The target is a NUDIX domain-containing protein from Nisaea.

Target sequence: MSEDFEQSYLGQLRKLIGNRLVLMPGARCVIEDEAGRVLLQLRGDMHVWGLPAGFCEAGESVATTLVREVAEETGLTVLDPVPWGHASDPDSNTLTYPNGDMIQGFGLDFVARKWEGELHADGEETLALDWFGLDDLPEMLPSHRLTLDYFRRYRETGAFQLF

Starting binder sequence: RNYDYEELVNAKEPYDLVLLLKENRSKMTAEERLEVITEFMKRKGLKYDYDLFQVFYEYFVASDN

A model of the two together, with the target as the first chain:
Amino acid sequence: MSEDFEQSYLGQLRKLIGNRLVLMPGARCVIEDEAGRVLLQLRGDMHVWGLPAGFCEAGESVATTLVREVAEETGLTVLDPVPWGHASDPDSNTLTYPNGDMIQGFGLDFVARKWEGELHADGEETLALDWFGLDDLPEMLPSHRLTLDYFRRYRETGAFQLF
Amino acid sequence: RNYDYEELVNAKEPYDLVLLLKENRSKMTAEERLEVITEFMKRKGLKYDYDLFQVFYEYFVASDN
Repeated sequence: MSEDFEQSYLGQLRKLIGNRLVLMPGARCVIEDEAGRVLLQLRGDMHVWGLPAGFCEAGESVATTLVREVAEETGLTVLDPVPWGHASDPDSNTLTYPNGDMIQGFGLDFVARKWEGELHADGEETLALDWFGLDDLPEMLPSHRLTLDYFRRYRETGAFQLF
Repeated sequence: RNYDYEELVNAKEPYDLVLLLKENRSKMTAEERLEVITEFMKRKGLKYDYDLFQVFYEYFVASDN
């Protein structure tokens, strides 16, 4: 168990409750430019593209989590993020891990069209950062591809998405 | 087995296992791929890396169901 995980909220909770189901809030960001392209990151571990995202830590609002995770993963500080969807269907957001741990995720999805800072890929956890049109997406994490399908619906209808 | 179990579970890095699973996909059931992923992560001390497991699961286990 890494020191970072051991000191995290989830790591400490696991020491107390073992494998029991954890209901875990998180945030995920679609960063969209003026041309309608979205920012994706190429993960160092599996060489797949995905959206910036992460679980909340104790004491954070989802907005705080969003800004922190985006900055860590992309170097950008997003401004005025707007919630557009919420991913919490237990059939698609619950996973039992090999060690028996169970997590049911509750993700609030945001879009940000303003930011500060410059893109920074650390070359280890993030191999690359690039902009993609929704009709020209690379091979990416299936759950995040689904997220972008719902984001497309949000853009077309203006309706908040539940999935 | 129609695949080399020990070669897969002894992959050096996660991406090396990705390549081996892609190469051997048609020779394995989803359950066999899950078993290999589980043992690989155990041997690498990665059993609490939930993000990594989720990516393996989505690509190599859930896609057959």

All structures and binding outcomes here are computed predictions, and experiments might show something different.

What happens when the binder takes four changes together: Lys47 to His, Phe53 to Val, Tyr57 to Val and Tyr59 to Phe? Lys47 makes a backbone hydrogen bond to target Asn99, Phe53 rests on target Leu95, Tyr97 and Pro98, and Tyr57 also meets Leu95. Tyr59 lies against target Val48, Glu139, Leu141 and Pro142 and hydrogen-bonds to the Met140 backbone.

Prediction: This mutant is a poorer predicted binder than the starting design, which is kept. It cannot be placed reliably on the target. Losing aromatic surface may matter, but no single change can be blamed.

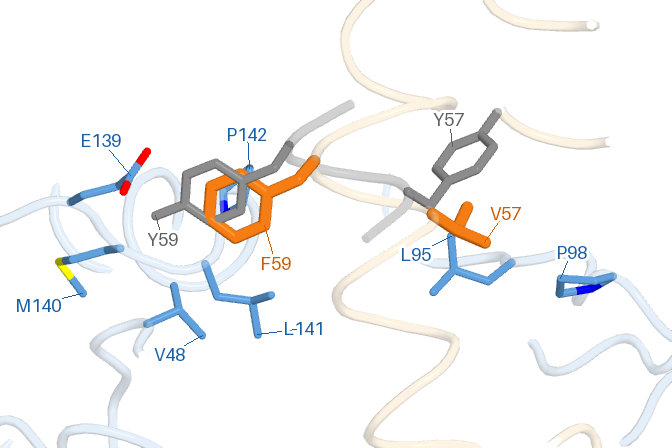
Binder Tyr59 to Phe and Tyr57 to Val, with old side chains gray, new ones orange, and target residues, including Val48, Leu95 and Pro142, blue. Dashes in these pictures mark polar contacts in a single prediction; the description keeps to bonds found in a majority of the models.

How does the binder fare with Tyr48 to Arg, Asp51 to Val, Leu52 to Glu and Phe53 to Tyr? Loop residue Tyr48 touches target Met1 and Phe5. In the binder's fourth helix, Asp51 grazes target Arg43, Leu52 sits against target Asp45 and Met46, and Phe53 covers the patch around target Tyr97.

Prediction: The combination is far inferior by the score and is dropped. No dependable bound structure emerges. A glutamate near target Asp45 could be repelled, although this mutant does not isolate that effect.

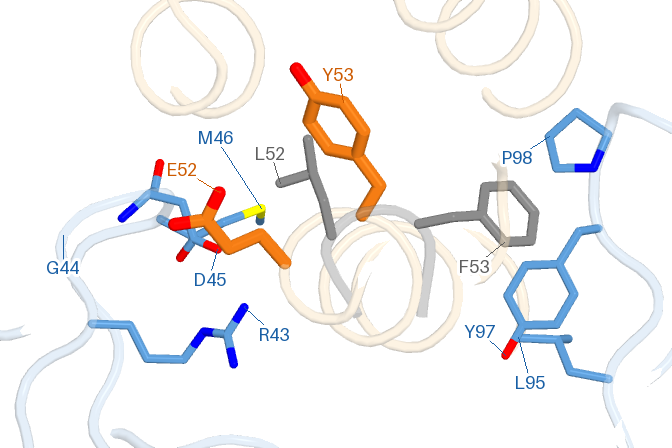
Binder Leu52 to Glu and Phe53 to Tyr, overlaid on the earlier design's pose, with target Asp45, Met46, Tyr97 and Pro98.

What does binder Leu52 to Gly do alone? The leucine reaches from the fourth helix to Asp45 and Met46 in a target loop.

Prediction: The change is predicted to be severely damaging, so leucine stays. How the mutant would dock is uncertain. Glycine removes the nonpolar side chain and can loosen a helix, and either could contribute.

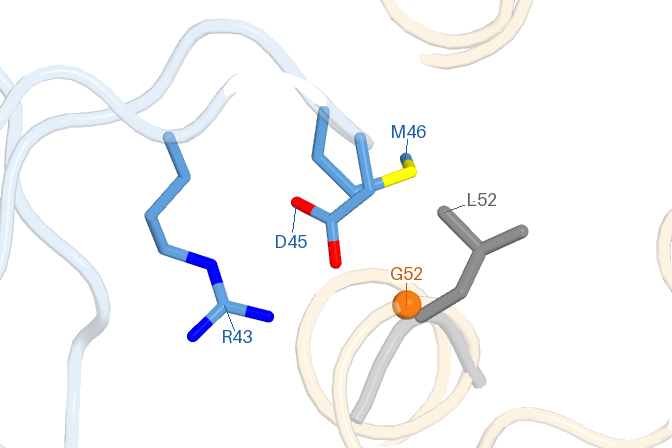
Binder Leu52 to Gly beside target Arg43, Asp45 and Met46.

What follows from combining Tyr15 to His, Gln54 to Tyr, Glu58 to Thr and Tyr59 to Ile in the binder? Tyr15, in the second helix, touches target Met46 and His47, while Gln54 meets target Leu95. Glu58 lies along target Leu141, Pro142 and Ser143, hydrogen-bonding to the serine's side chain and backbone, and Tyr59 covers the adjoining surface.

Prediction: The result is a poorer predicted binder, and the starting design remains the best design so far. The new contacts cannot be read with confidence. Threonine may be too short to reach target Ser143, one of several possible costs.

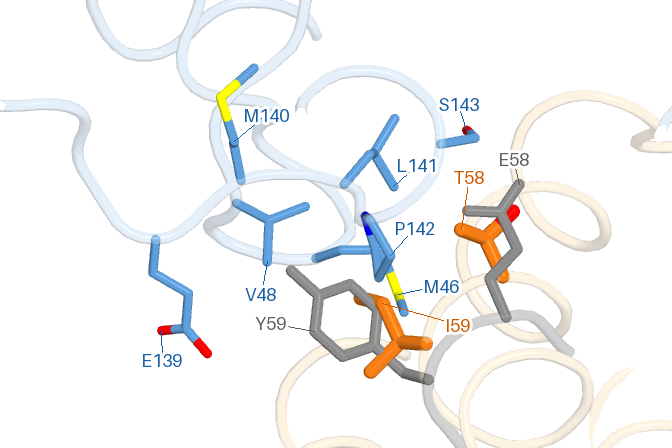
Binder Tyr59 to Ile and Glu58 to Thr near target Val48, Leu141, Pro142 and Ser143.

What is the effect of binder Phe53 to Val by itself? The ring lies on Leu95 and Tyr97 of a target strand and on the following Pro98.

Prediction: By the score this mutant is far inferior, and it is set aside. It has no trustworthy placement on the target. Valine probably cannot span the surface that the ring covers, and its branching near the backbone suits a helix less well.

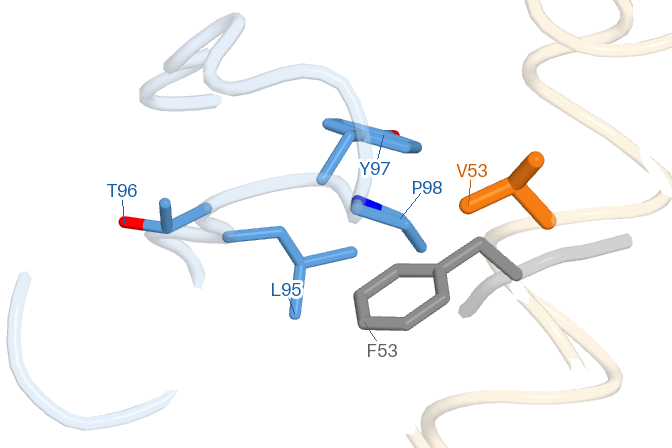
Binder Phe53 to Val opposite target Leu95, Thr96, Tyr97 and Pro98.

How does the design respond to binder Asp51 to Gln? This helical aspartate makes only glancing contact with target Arg43.

Prediction: The change is predicted to be tolerated, with no clear gain, so Asp51 is retained. Glutamine brushes target Arg43, Ala53 and Gly54, while binder Tyr59 loses contact with target Leu141. Neither side chain at position 51 engages the target firmly here, which may explain the tie.

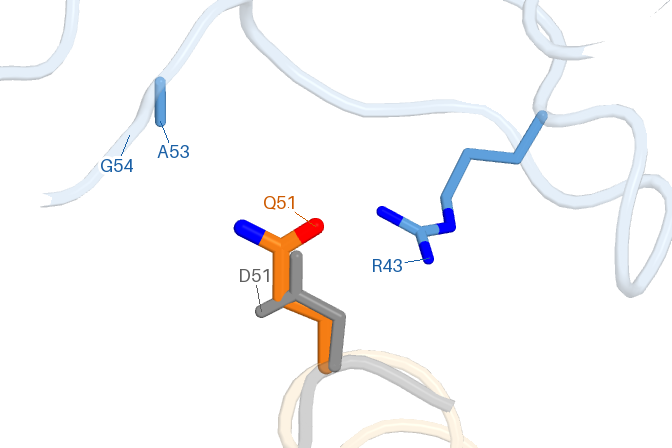
Binder Asp51 to Gln with target Arg43, Ala53 and Gly54.

What comes of binder Lys47 to Ala? This loop residue hydrogen-bonds to target Asn99 through its backbone.

Prediction: The mutant is a better predicted binder and becomes the best design so far. Alanine keeps the hydrogen bond and also settles against Asn99. A backbone bond needs no long, charged side chain, and a methyl group may let the loop fit more closely.

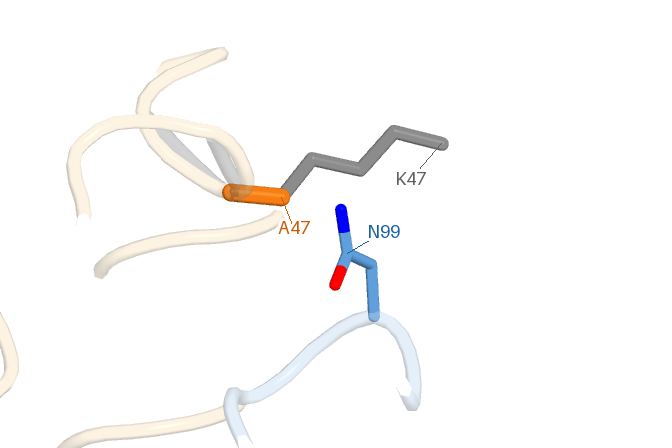
Binder Lys47 to Ala next to target Asn99.

With Ala47 in place, what does binder Val55 to Ala do? The valine, in the fourth helix, touches target Met46 and Leu141.

Prediction: This change is predicted to be advantageous and is carried forward. Alanine still meets Met46, but both it and binder Glu58 lose contact with target Leu141. The contacts alone do not explain the gain. Alanine's greater preference for helices, or relief of crowding, might.

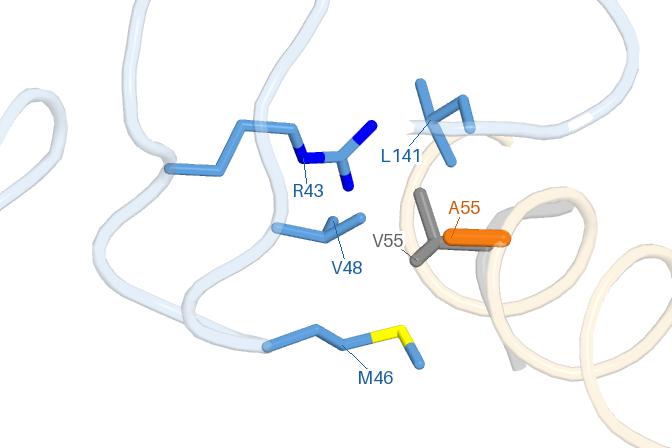
Binder Val55 to Ala among target Arg43, Met46, Val48 and Leu141.

What about Ala55 to Ile at the same binder position? The alanine touches only target Met46.

Prediction: Isoleucine is inferior by the score, so alanine stays. The larger side chain reaches target Arg43, Met46, Val48 and Leu141, and binder Glu58 regains Leu141. More contact is therefore no guarantee of improvement. Like valine, isoleucine branches near the backbone and may crowd the site or strain the helix.

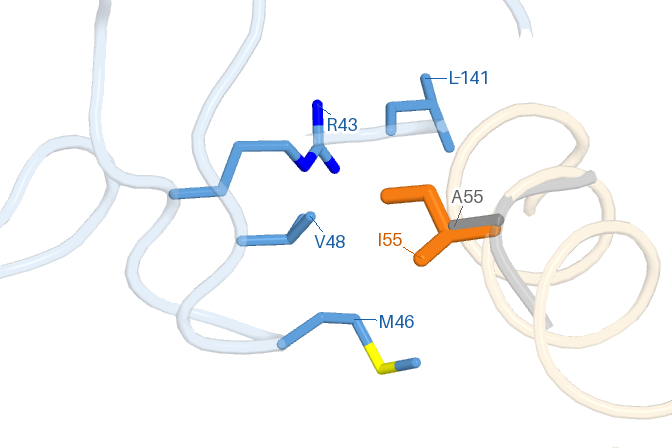
Binder Ala55 to Ile among target Arg43, Met46, Val48 and Leu141.

How do the binder changes Ala47 to Pro, Tyr50 to Gly, Leu52 to Ile and Tyr59 to Phe act together? Ala47 touches target Asn99, and Leu52 meets target Asp45 and Met46. Tyr50 nestles among target Phe5, Leu10, Tyr97, Asp101 and Ile103, hydrogen-bonding to Arg14 and Asp101. Tyr59 now contacts target Val48, Glu139 and Pro142, with a hydrogen bond to Glu139.

Prediction: They give a much poorer predicted binder, and none is kept. The binder shifts on the target, and Pro47 and Gly50 make no lasting contact. Ile52 retains only target Met46, although Phe59 lies against target Val48 and the stretch from Glu139 to Pro142. Emptying the Tyr50 site is a plausible cause, but the changes cannot be separated.

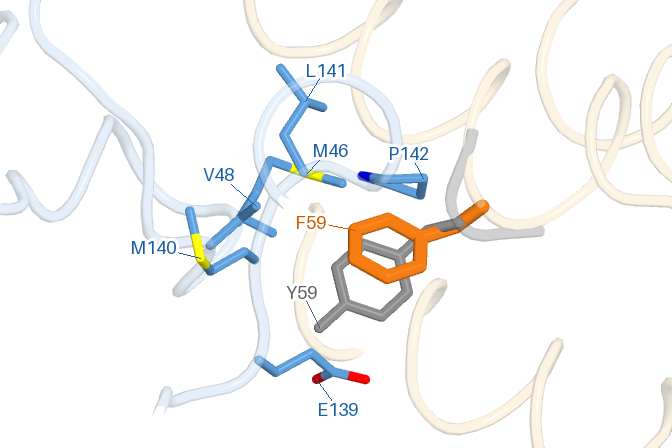
Binder Tyr59 to Phe with target Val48, Glu139, Met140, Leu141 and Pro142.

What results from Met41 to Trp, Lys42 to Ile, Phe53 to Leu and Glu58 to Ser in the binder? Met41 and Lys42, in the third helix, lean on target Pro98. Phe53 covers target Tyr97 and Pro98, and Glu58 touches target Pro142 and hydrogen-bonds to Ser143.

Prediction: The set is predicted to be highly damaging and is discarded. Its bound arrangement is too uncertain to interpret. Disturbing the patches at target Pro98 and Ser143 together may leave the binder with too little support.

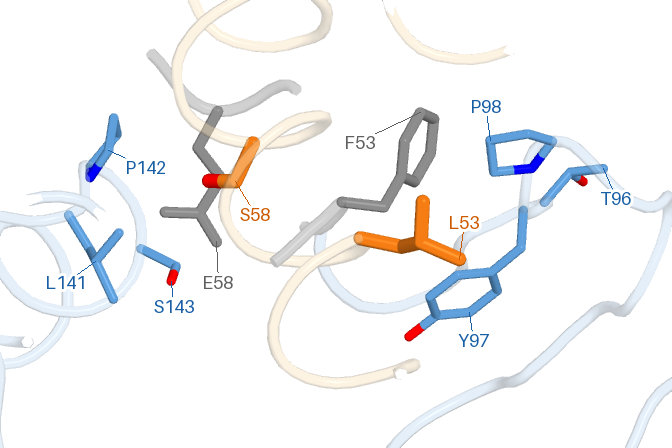
Binder Phe53 to Leu and Glu58 to Ser near target Tyr97, Pro98, Pro142 and Ser143.

Where does binder Tyr59 to Met lead? The tyrosine, in the fourth helix, rests on target Val48, Glu139 and Pro142 and hydrogen-bonds to Glu139.

Prediction: Superior by the score, this mutant becomes the best design so far. Methionine touches only target Val48. Elsewhere, binder Asp51 forms a salt bridge with target Arg43, while also approaching the like charge of target Asp45. A flexible side chain may let the helix seat differently, though these mixed contact changes do not settle the reason.

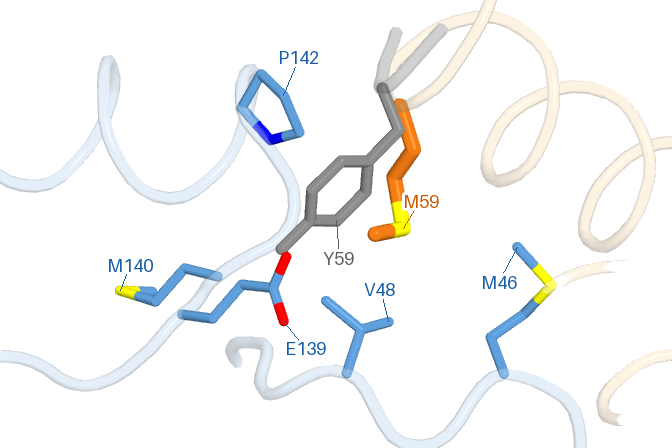
Binder Tyr59 to Met with target Met46, Val48, Glu139 and Pro142.

How does binder Tyr50 to Trp compare? The tyrosine sits among target Phe5, Leu10, Tyr97, Asp101 and Ile103, with hydrogen bonds to Arg14 and Asp101.

Prediction: Tryptophan makes a poorer predicted binder, so tyrosine remains. The new ring touches target Phe55, Tyr97 and Ile103 but lacks the tyrosine's hydrogen bonds. Binder Ala47 gains contact with target Pro98 and Asn99, and binder Tyr48 bonds to the backbone of target Ser2, evidently without compensating. The site seems to suit a smaller ring tipped with a hydroxyl.

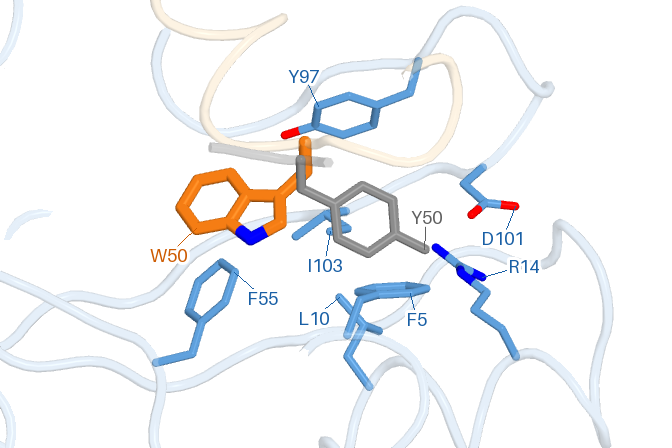
Binder Tyr50 to Trp amid target Phe5, Leu10, Arg14, Phe55, Tyr97, Asp101 and Ile103.

What happens with binder Phe56 to Leu? The ring projects from the fourth helix onto target Met46.

Prediction: The two designs are about level by the score, and Phe56 is kept. Leucine also meets Met46, while binder Met59 gains contact with target Met46 and Pro142. Nonpolar bulk appears to be enough here, with or without a ring.

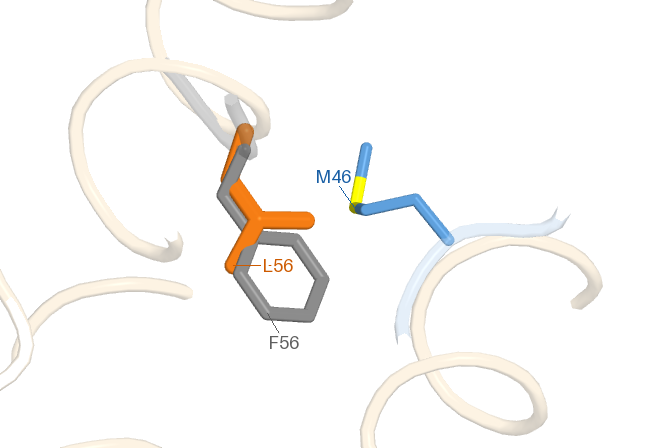
Binder Phe56 to Leu against target Met46.

What does binder Leu52 to Phe bring? The leucine lies against target Asp45 and Met46.

Prediction: This change is predicted to be damaging and is not adopted. Phenylalanine keeps Asp45 but loses Met46. Binder Lys42 leaves target Pro98, although binder Met59 picks up target Met46, Glu139 and Leu141. Together with the glycine mutant, this suggests that position 52 needs a nonpolar side chain shaped to fit Met46.

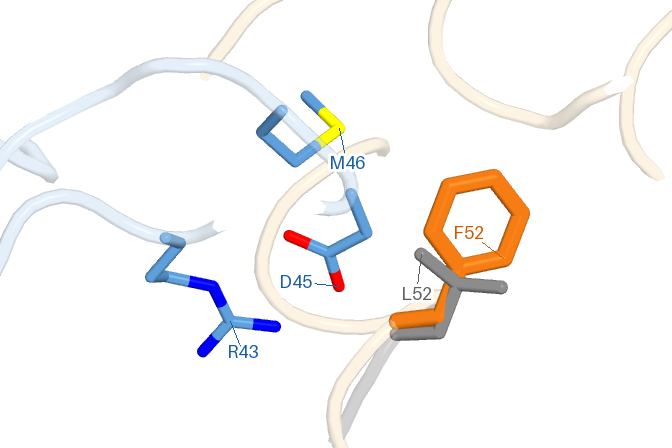
Binder Leu52 to Phe beside target Arg43, Asp45 and Met46.

What is the joint effect of binder Arg1 to Met, Arg43 to Lys, Tyr48 to Gly and Ala55 to Gly? Neither of these arginines has a persistent contact with the target. Tyr48 touches target Met1, Phe5 and Asn99, and Ala55 meets target Met46.

Prediction: The mutant is a better predicted binder, and all four changes are kept. Binder Met1 and Lys43 make no lasting contact, Gly48 just brushes target Asn99, and Gly55 skims target Met46 and Leu141. Binder Ala47 now presses against target Pro98 and Asn99, with a hydrogen bond between its backbone and that of Asn99. Binder Lys42 leaves target Pro98, and binder Asp51 loses both its salt bridge to target Arg43 and its closeness to target Asp45. Glycine at 48 may free the loop to approach the target, but no change can be credited alone.

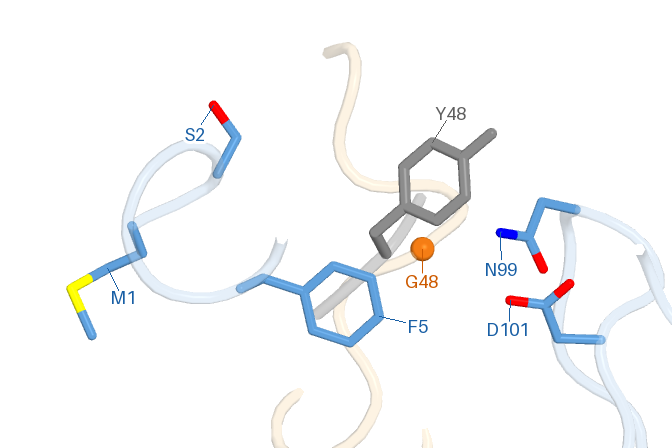
Binder Tyr48 to Gly near target Met1, Ser2, Phe5, Asn99 and Asp101.

This last mutant is the best design overall, a far better predicted binder than the start, with a confidently modelled interface. It carries Arg1 to Met, Arg43 to Lys, Lys47 to Ala, Tyr48 to Gly, Val55 to Gly and Tyr59 to Met.

Final binder sequence: MNYDYEELVNAKEPYDLVLLLKENRSKMTAEERLEVITEFMKKKGLAGDYDLFQGFYEMFVASDN

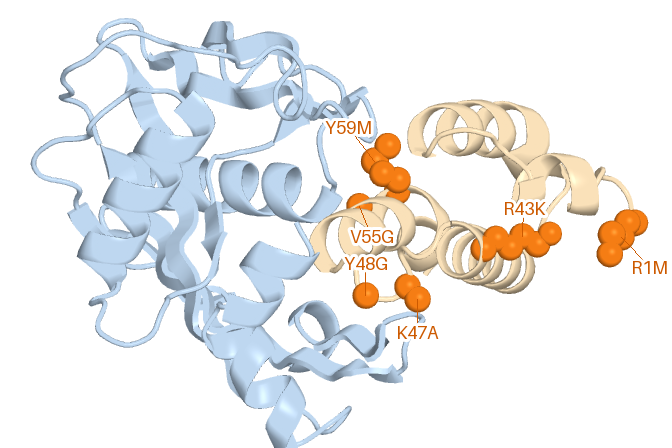
The whole final complex, with the target pale blue, the binder pale orange, and side chains that differ from the start as orange spheres.

The predictions favor a binder whose fourth helix carries most of the interface. They favor tyrosine at 50, with its ring in a largely nonpolar site and hydrogen bonds to target Arg14 and Asp101, along with leucine at 52 against target Met46 and phenylalanine at 53 over target Tyr97 and Pro98. Binder Glu58 keeps its hydrogen bonds to target Ser143 and binder Tyr15 its contact with target Met46 and His47, though neither is tested alone.

Around these residues, the predictions favor alanine at binder position 47, where the backbone bonds to target Asn99, a small residue at 55, and methionine at 59 against target Val48. Glycine at 48 and 55 has support only as part of a combination. Position 56 accepts phenylalanine or leucine, and position 51 aspartate or glutamine. The changes to avoid, by these predictions, are tryptophan at 50, glycine or phenylalanine at 52, valine at 53, and valine or isoleucine at 55.